# Nanobody mutations against a Stenotrophomonas DUF6869 protein

The target was a DUF6869 domain-containing protein from Stenotrophomonas.

Target sequence: MEFLDRHALASAWVALQSATDGSALQSDSQWSAIQLNMMCIEDPEQAWGSVVEIFELSSDPWVLENLGAGPVETLLGLHGQFALNAIESYMSEKKAFLVVLTHVWRDALSPEVAQGLTSLTKRR

Starting nanobody, numbered sequentially: QLQLVESGGGLVQAGGSLRLSCTASGSVMQMGWFRQGPGKEREFVAYIFVRTGNKYYADSVKGRFTISRDNAKNTLYLQMNSLKSEDTAVYYCAAVAAYSPEGYVWGKGTRVTVSS

Folding the sequences together gives this model.
């Protein structure tokens, strides 16, 4: 197993979101999306750590939309209870993460996970 | 319960082409292809996010393989061109299910053999 350079992965992933199709930037950064997606499938703890790093690196609405619609949705779909717990813990200190959750397609999730996500997005 | 039905594998000469298909029985968030060659671990080939249409390829197949999806038929395709002997593998369709309590689902695989 290769050693994870989380900052390098997160930086490449953020850069990828601004890349035009066919560009050198896309070619140089696409590995990050592939690696993060595989981590969402096989190593959810490392994937979550990378999601947090991405969120802390960028406030760009497009980056946050893709973060929600891609890796966060994948984690909720495959590792729903793990992802709900991780999100709840993180949001206790970083409520701004809520914006990412607005981009998660709830119809793609199990009813139990979708309900849990709805509970997290409601106040008090 | 989500099921994946694959087809299109076979024997082909190097330089040739094949098209794999995979039909999902229900809603999915992403679909993709993985492969396992003789004596190797299963490896990523390509995938597509259904909602956004974003596509990703392993470096070893980039420029030779094209992933696509017919949303109306809920069917994933892999067009494989310029095939090489190292592309010999069992190819697996995979999906992240929507509404499924099982989550991630694998097809049974379809064998591709590239002869010299």
């Amino acid at each position: 197993m290769e050693f994870l350079d989380r900052h390098a992965l997160a930086s490449a992933w953020v850069a990828l979101q601004s890349a035009t199709d066919g560009s050198a930037l896309q070619s140089d950064s696409q590995w990050s999306a592939i690696q993060l997606n595989m981590m969402c499938i096989e190593d959810p703890e490392q994937a979550w750590g990378s999601v947090v790093e991405i969120f802390e690196l960028s406030s760009d609405p497009w980056v946050l939309e893709n973060l929600g619609a891609g890796p966060v949705e994948t984690l909720l779909g495959l590792h729903g209870q793990f992802a709900l717990n991780a999100i709840e813990s993180y949001m206790s200190e970083k409520k701004a993460f809520l914006v990412v959750l607005t981009h998660v397609w709830r119809d793609a999730l199990s009813p139990e996970v979708a309900q849990g996500l709805t509970s997290l997005t409601k106040r008090r | 319960q989500l099921q994946l039905v694959e087809s299109g594998g076979g024997l082909v000469q190097a330089g040739g082409s094949l098209r794999l298909s995979c039909t999902a029985s229900g809603s999915v968030m992403q679909m993709g292809w993985f492969r396992q060659g003789p004596g190797k671990e299963r490896e990523f080939v390509a995938y597509i996010f259904v909602r956004t249409g974003n596509k990703y390829y392993a470096d070893s197949v980039k420029g030779r393989f094209t992933i696509s999806r017919d949303n109306a038929k809920n069917t994933l395709y892999l067009q494989m061109n310029s095939l090489k002997s190292e592309d010999t593998a069992v190819y697996y369709c995979a999906a992240v299910a929507a509404y499924s309590p099982e989550g991630y689902v694998w097809g049974k695989g379809t064998r591709v053999t590239v002869s010299s």

All structures and binding outcomes here came from computational prediction, not measurement.

## Round 1: Y47N+P101T

Y47N+P101T was predicted to strengthen binding greatly over the starting design and became the baseline. Binder Y47 had hydrogen-bonded to the backbone of target A33 and packed against N37, which the smaller asparagine only grazed. T101 brushed target G77, L78, S110 and V113, where proline had made no steady contact. Binder M29 also gained target L109, and V50 gained W105, so a shift in seating may have outweighed the lost tyrosine contacts.

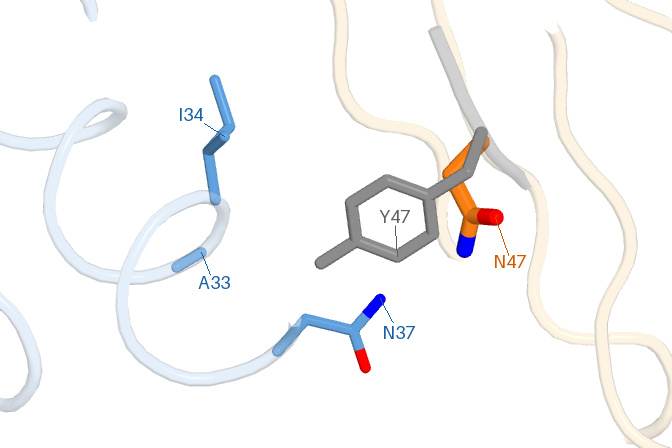
Y47N beside target A33, I34 and N37, with the old side chain gray, the new one orange and target residues blue. In every panel, a dashed line is a polar contact in that particular model; the text counts only contacts that most of the models share.

## Round 2: M29I+R51L+A98L

M29I+R51L+A98L was predicted to be strongly deleterious and was dropped. In the baseline, M29 lay against target E73, A108 and L109, and A98 against A108. Binder R51 formed a salt bridge with target E73, hydrogen-bonded to the H103 backbone and rested on W105. Leucine could supply neither polar interaction, but without a reliable pose the cause remained uncertain.

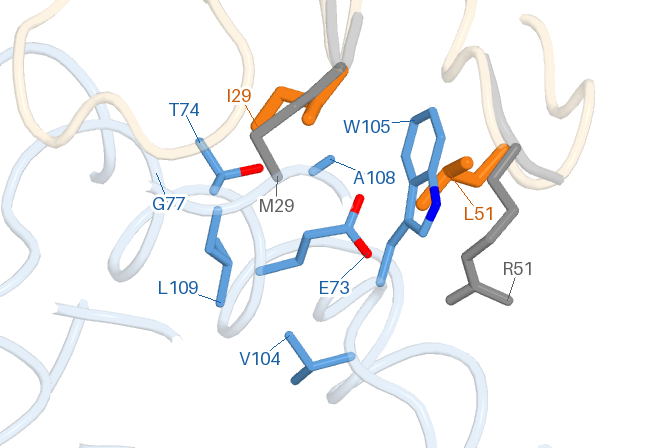
M29I and R51L, overlaid on the earlier pose, near target E73, W105 and A108.

## Round 3: Y56I+T101S

Y56I+T101S was expected to give a stronger binder and was carried forward. Binder Y56 had packed only on target A33, whereas isoleucine also reached I34 and N37, suggesting that a branched aliphatic group fitted this helix better. S101 kept just a faint contact with target S110. Packing on target M38, G77 and L78 grew, although binder Q30 lost its hydrogen bond to target N37.

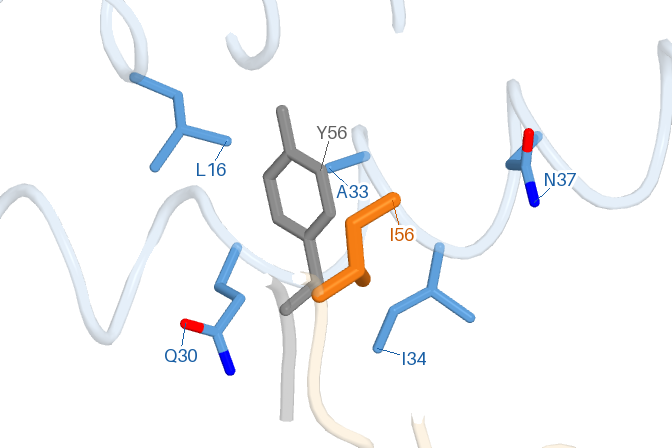
Y56I beside target A33, I34 and N37.

## Round 4: I56Y+Y104Q

I56Y+Y104Q was predicted to weaken binding sharply, so the baseline stood. The restored tyrosine gave up target I34 and N37. Binder Y104 had covered target I41 and L78, but glutamine kept only I41. Both mutations thus shed hydrophobic contacts, a plausible reason for the decline.

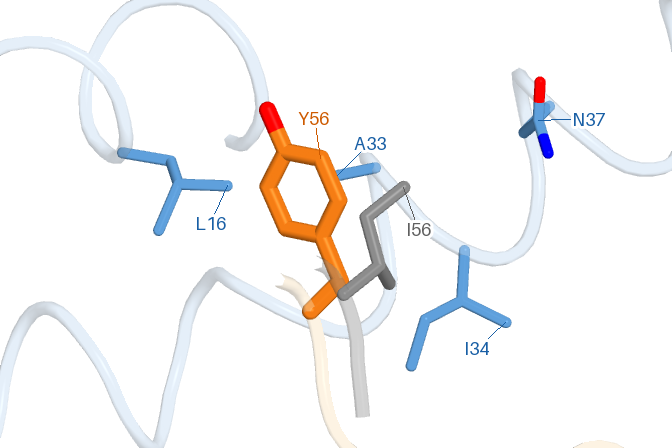
I56Y near target A33, I34 and N37.

## Round 5: M29L+Y104D

A much weaker binder was expected from M29L+Y104D, which had no dependable pose and was discarded. Flexible M29 had spanned target E73, W105, A108 and L109, perhaps beyond leucine's reach. Aspartate would also have put a charge beside the nonpolar target residues I41 and L78.

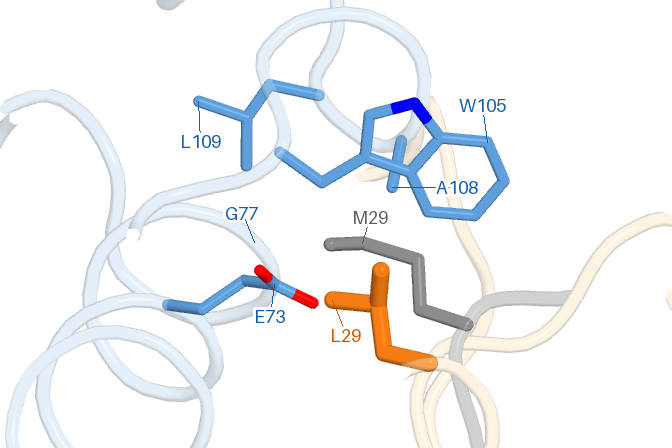
M29L among target E73, W105, A108 and L109.

## Round 6: N47Y+S101N+Y104L

N47Y+S101N+Y104L was predicted to be beneficial and became the baseline. Y47 restored packing on target N37, and N101 lightly touched target G77 and L78 as well as S110. L104 let go of target I41 but held L78, the reverse of glutamine, hinting that L78 mattered more. Binder D59 also gained a hydrogen bond to target Q30. No one mutation could be credited.

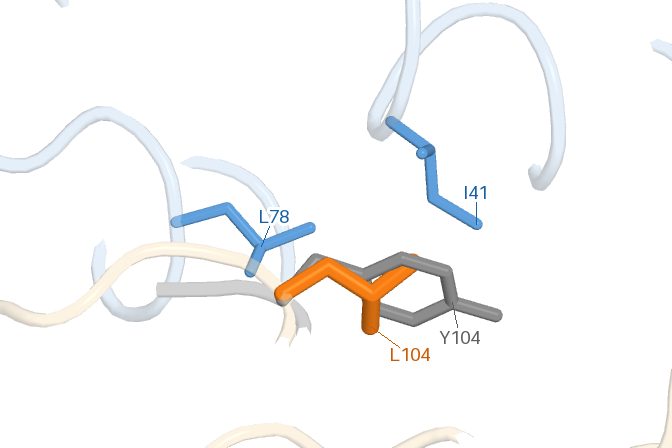
Y104L beside target I41 and L78.

## Round 7: I56Y+Y99G+N101D

I56Y+Y99G+N101D was predicted to weaken binding and was not kept. Glycine at binder position 99 preserved the backbone hydrogen bond with target A108 but had no side chain to pack there. Y56 lost target N37, and D101 grazed only target S110. Binder M29 also slipped off target W105 and L109.

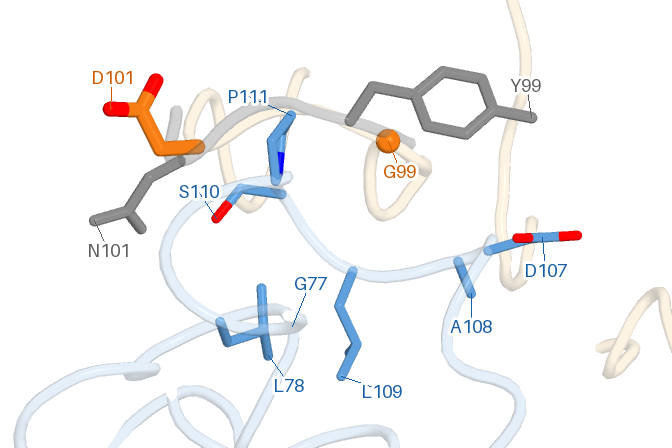
Y99G and N101D near target L78, A108 and S110.

## Round 8: V28I+R51F+L104M

Predicted to be highly deleterious, V28I+R51F+L104M was set aside, and its pose was uncertain. Binder V28 had only skimmed target W105, while L104 had rested on target L78. Phenylalanine could not replace the side-chain hydrogen bond from R51 to the backbone of target H103, a possible cause of the loss.

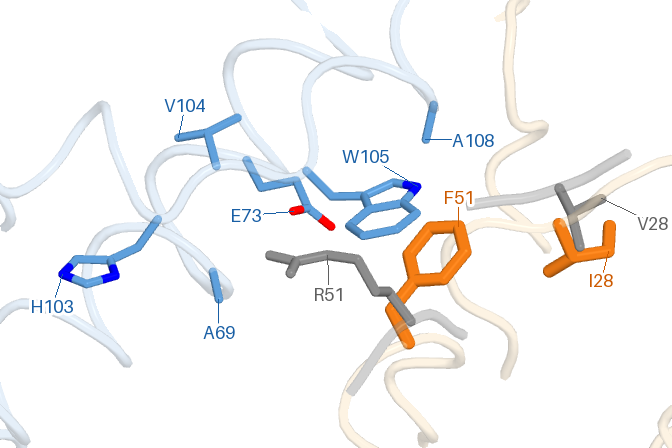
R51F and V28I near target E73, H103 and W105.

## Round 9: F49I+V96L

F49I+V96L was expected to bind far more weakly, leaving the baseline unchanged. Binder F49 had lain over target G70, and V96 against target G77 and L78. Glycines leave a helix surface open to close approach, so losing the flat ring or lengthening the valine may have spoiled the fit. No trustworthy pose was available to check this.

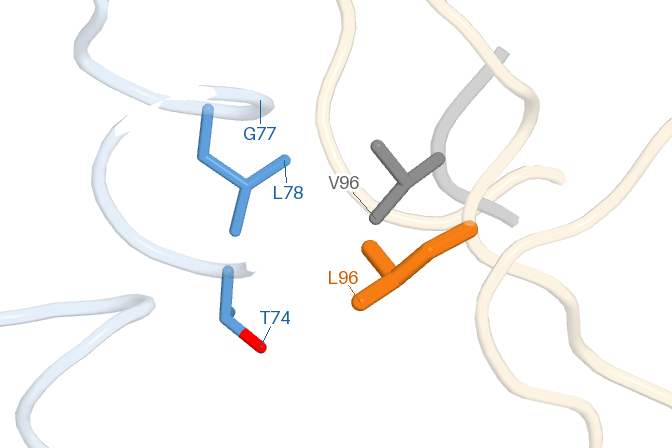
V96L beside target T74, G77 and L78.

## Round 10: Q30H+F49S+V96L

Q30H+F49S+V96L was predicted to weaken binding severely and was dropped. The variant could not be placed reliably. It again removed the ring over target G70 and enlarged binder V96, while histidine may have disrupted the hydrogen bond from binder Q30 to target T74.

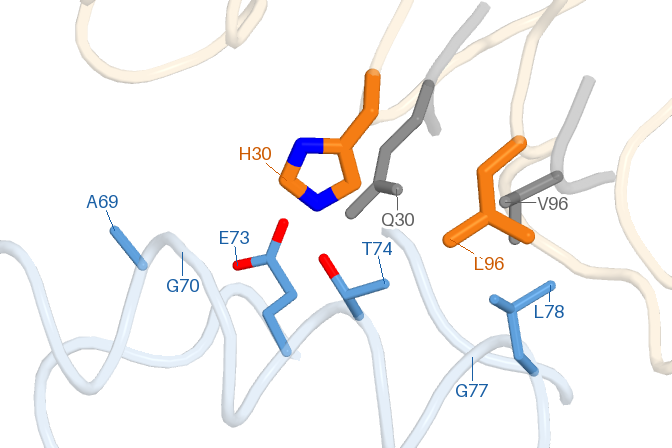
Binder Q30H and V96L near target T74, G77 and L78.

## Round 11: M29F+Y47H+G103Y

M29F+Y47H+G103Y was predicted to be very deleterious, and the baseline held. Binder Y47 had packed on target N37, and G103 had just reached target L78. Rigid rings at binder positions 29 and 103 might have crowded the interface, though the pose was too uncertain to tell.

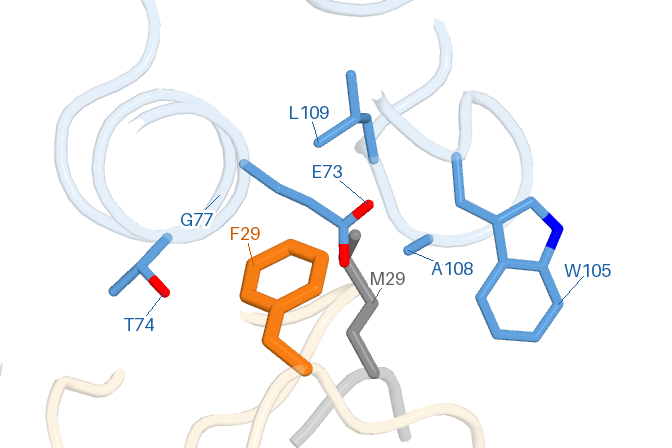
M29F among target E73, W105, A108 and L109.

## Round 12: Q30E+I56Y+N101A

Q30E+I56Y+N101A was expected to be a much weaker binder and was rejected. Binder E30 kept the hydrogen bond to target T74 and added one to N37. However, Y56 lost its packing on target N37, A101 brushed only target S110, and binder V50 and D59 lost target W105 and Q30, respectively. The extra hydrogen bond apparently did not compensate.

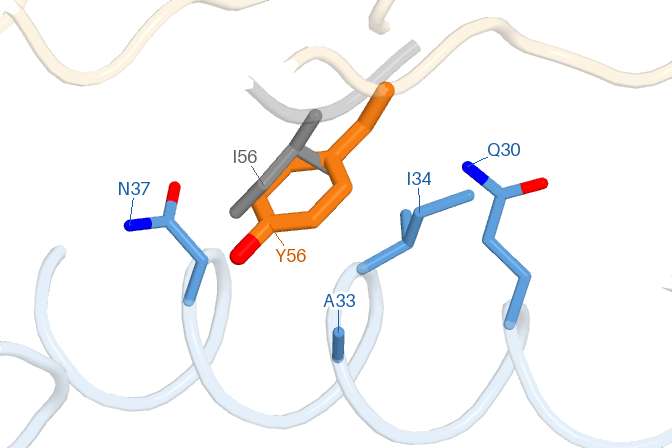
I56Y beside target Q30, A33, I34 and N37.

## Round 13: M29I+I56Y

With M29I+I56Y, binding was predicted to weaken greatly, and neither mutation was kept. I29 retained target A108 but lost E73, W105 and L109, while Y56 again lost target N37. Isoleucine is hydrophobic like methionine, so length and flexibility probably mattered at binder position 29.

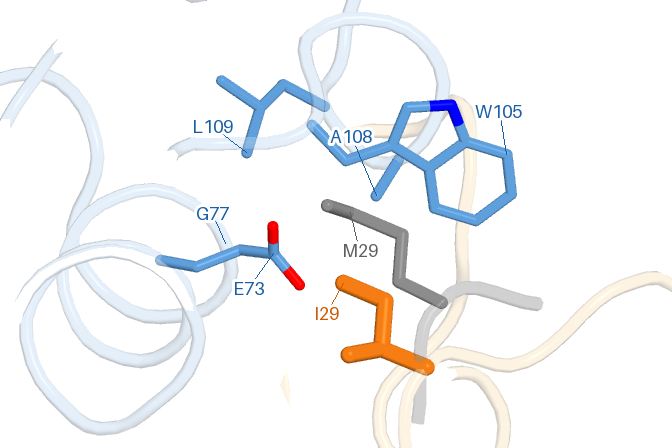
M29I near target E73, W105, A108 and L109.

## Round 14: Y47F+R51L+L104P

Y47F+R51L+L104P was predicted to be severely deleterious and was discarded, with no convincing pose. Binder position 47, which had packed on target N37, lost only a hydroxyl. L51 lacked the group that had bonded to target H103, and proline may have distorted the binder loop facing target L78.

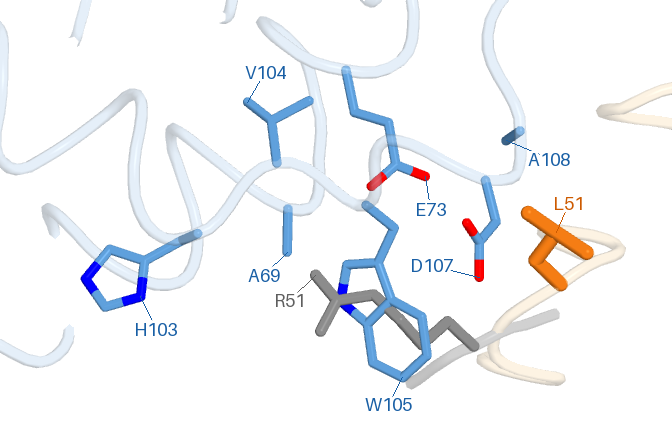
R51L beside target E73, H103 and W105.

## Round 15: M29F+T52Y+A98L

Far weaker binding was expected for M29F+T52Y+A98L, so the baseline remained. Binder M29 and A98 had both packed on target A108, while T52 had grazed target A69. Two bulkier groups converging on one alanine may not have fitted, but the complex could not be modelled with confidence.

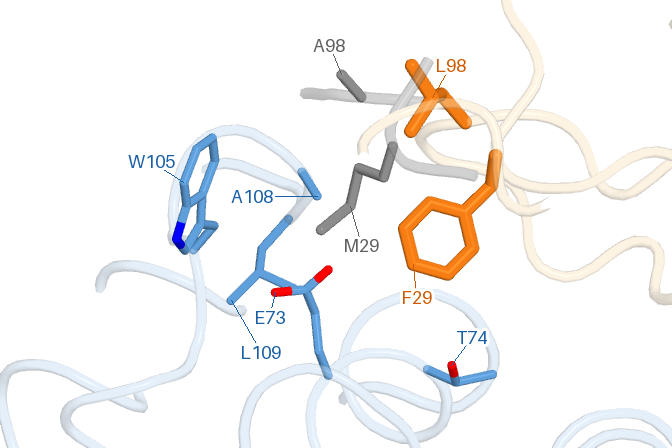
M29F and A98L near target W105, A108 and L109.

## Round 16: F49D+S100T

F49D+S100T was predicted to weaken binding markedly and was not adopted. Its pose was unresolved. Since binder S100 had hardly touched target S110, the likelier cause was trading the ring over target G70 for a carboxylate, which is costly to bury.

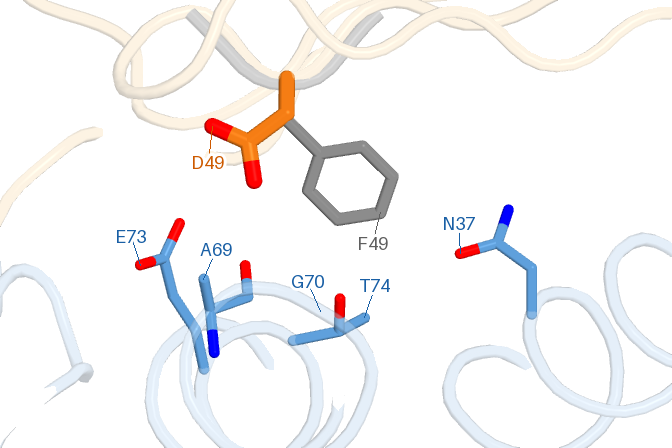
F49D, overlaid on the earlier pose, near target N37, G70 and E73.

## Round 17: Y47F+Y99W+N101Y

Y47F+Y99W+N101Y was predicted to be strongly deleterious and was dropped. W99 kept the backbone bond with target A108, added a hydrogen bond to D107 and moved its packing to L109, S110 and P111. Y101 hydrogen-bonded to target S110. Meanwhile, F47 loosened from target N37, and M29 lost target W105 and L109. The new contacts may have displaced more valuable ones.

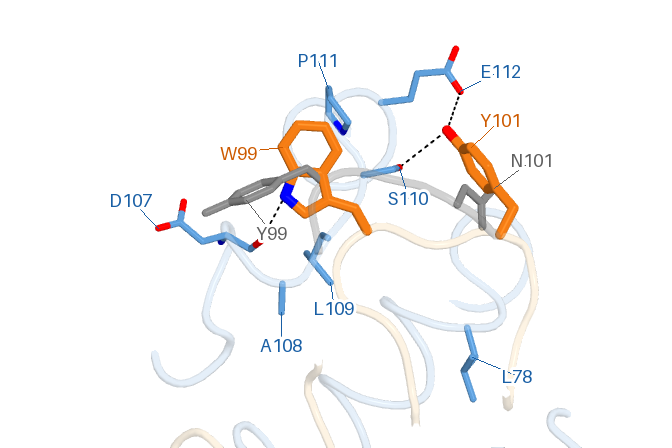
Y99W and N101Y beside target D107, A108, L109, S110 and P111.

## Round 18: T52F+V96L+G103V

T52F+V96L+G103V was expected to give a far weaker binder and was not retained. All three mutations added bulk, at binder position 52 beside target A69 and at 96 and 103 beside target L78. Crowding was plausible, but no reliable pose supported it.

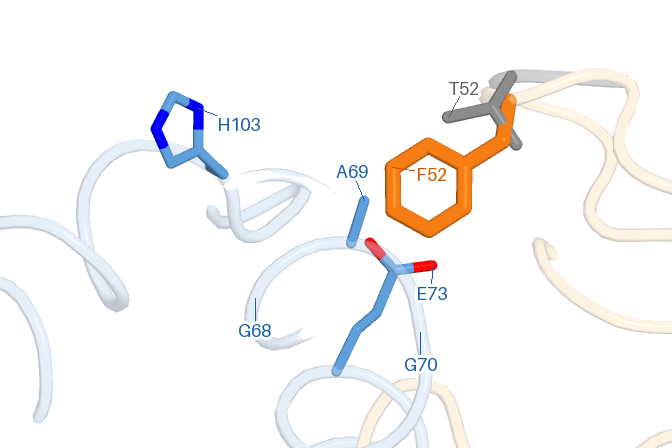
T52F, overlaid on the earlier pose, near target A69, G70 and H103.

## The best design and what the target favored

The best design came from round 6. It differed from the start by Y56I+P101N+Y104L and was expected to be a much stronger binder, with a confidently modelled interface.

Final sequence: QLQLVESGGGLVQAGGSLRLSCTASGSVMQMGWFRQGPGKEREFVAYIFVRTGNKIYADSVKGRFTISRDNAKNTLYLQMNSLKSEDTAVYYCAAVAAYSNEGLVWGKGTRVTVSS

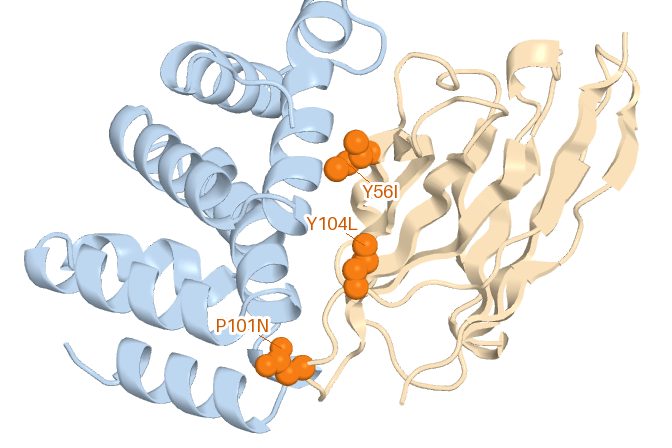
The final complex, with the target pale blue, the binder pale orange and side chains that differ from the start as orange spheres.

The predictions favored a flexible methionine at binder position 29, spanning target E73, W105, A108 and L109, and an arginine at 51, reaching the backbone of target H103. Along the helices, they favored binder Q30 bonded to target T74, aromatic Y47 and F49 on target N37 and G70, and aliphatic I56 on target A33, I34 and N37. Compact V96 and nonpolar L104 covered target L78, while small A98 and aromatic Y99 met target A108.

The predictions disfavored replacing binder M29, F49 or R51, returning tyrosine to 56, placing glutamine or aspartate at 104, and adding bulk at 52, 96, 98 or 103. Because every round combined mutations, each of these preferences remained an inference.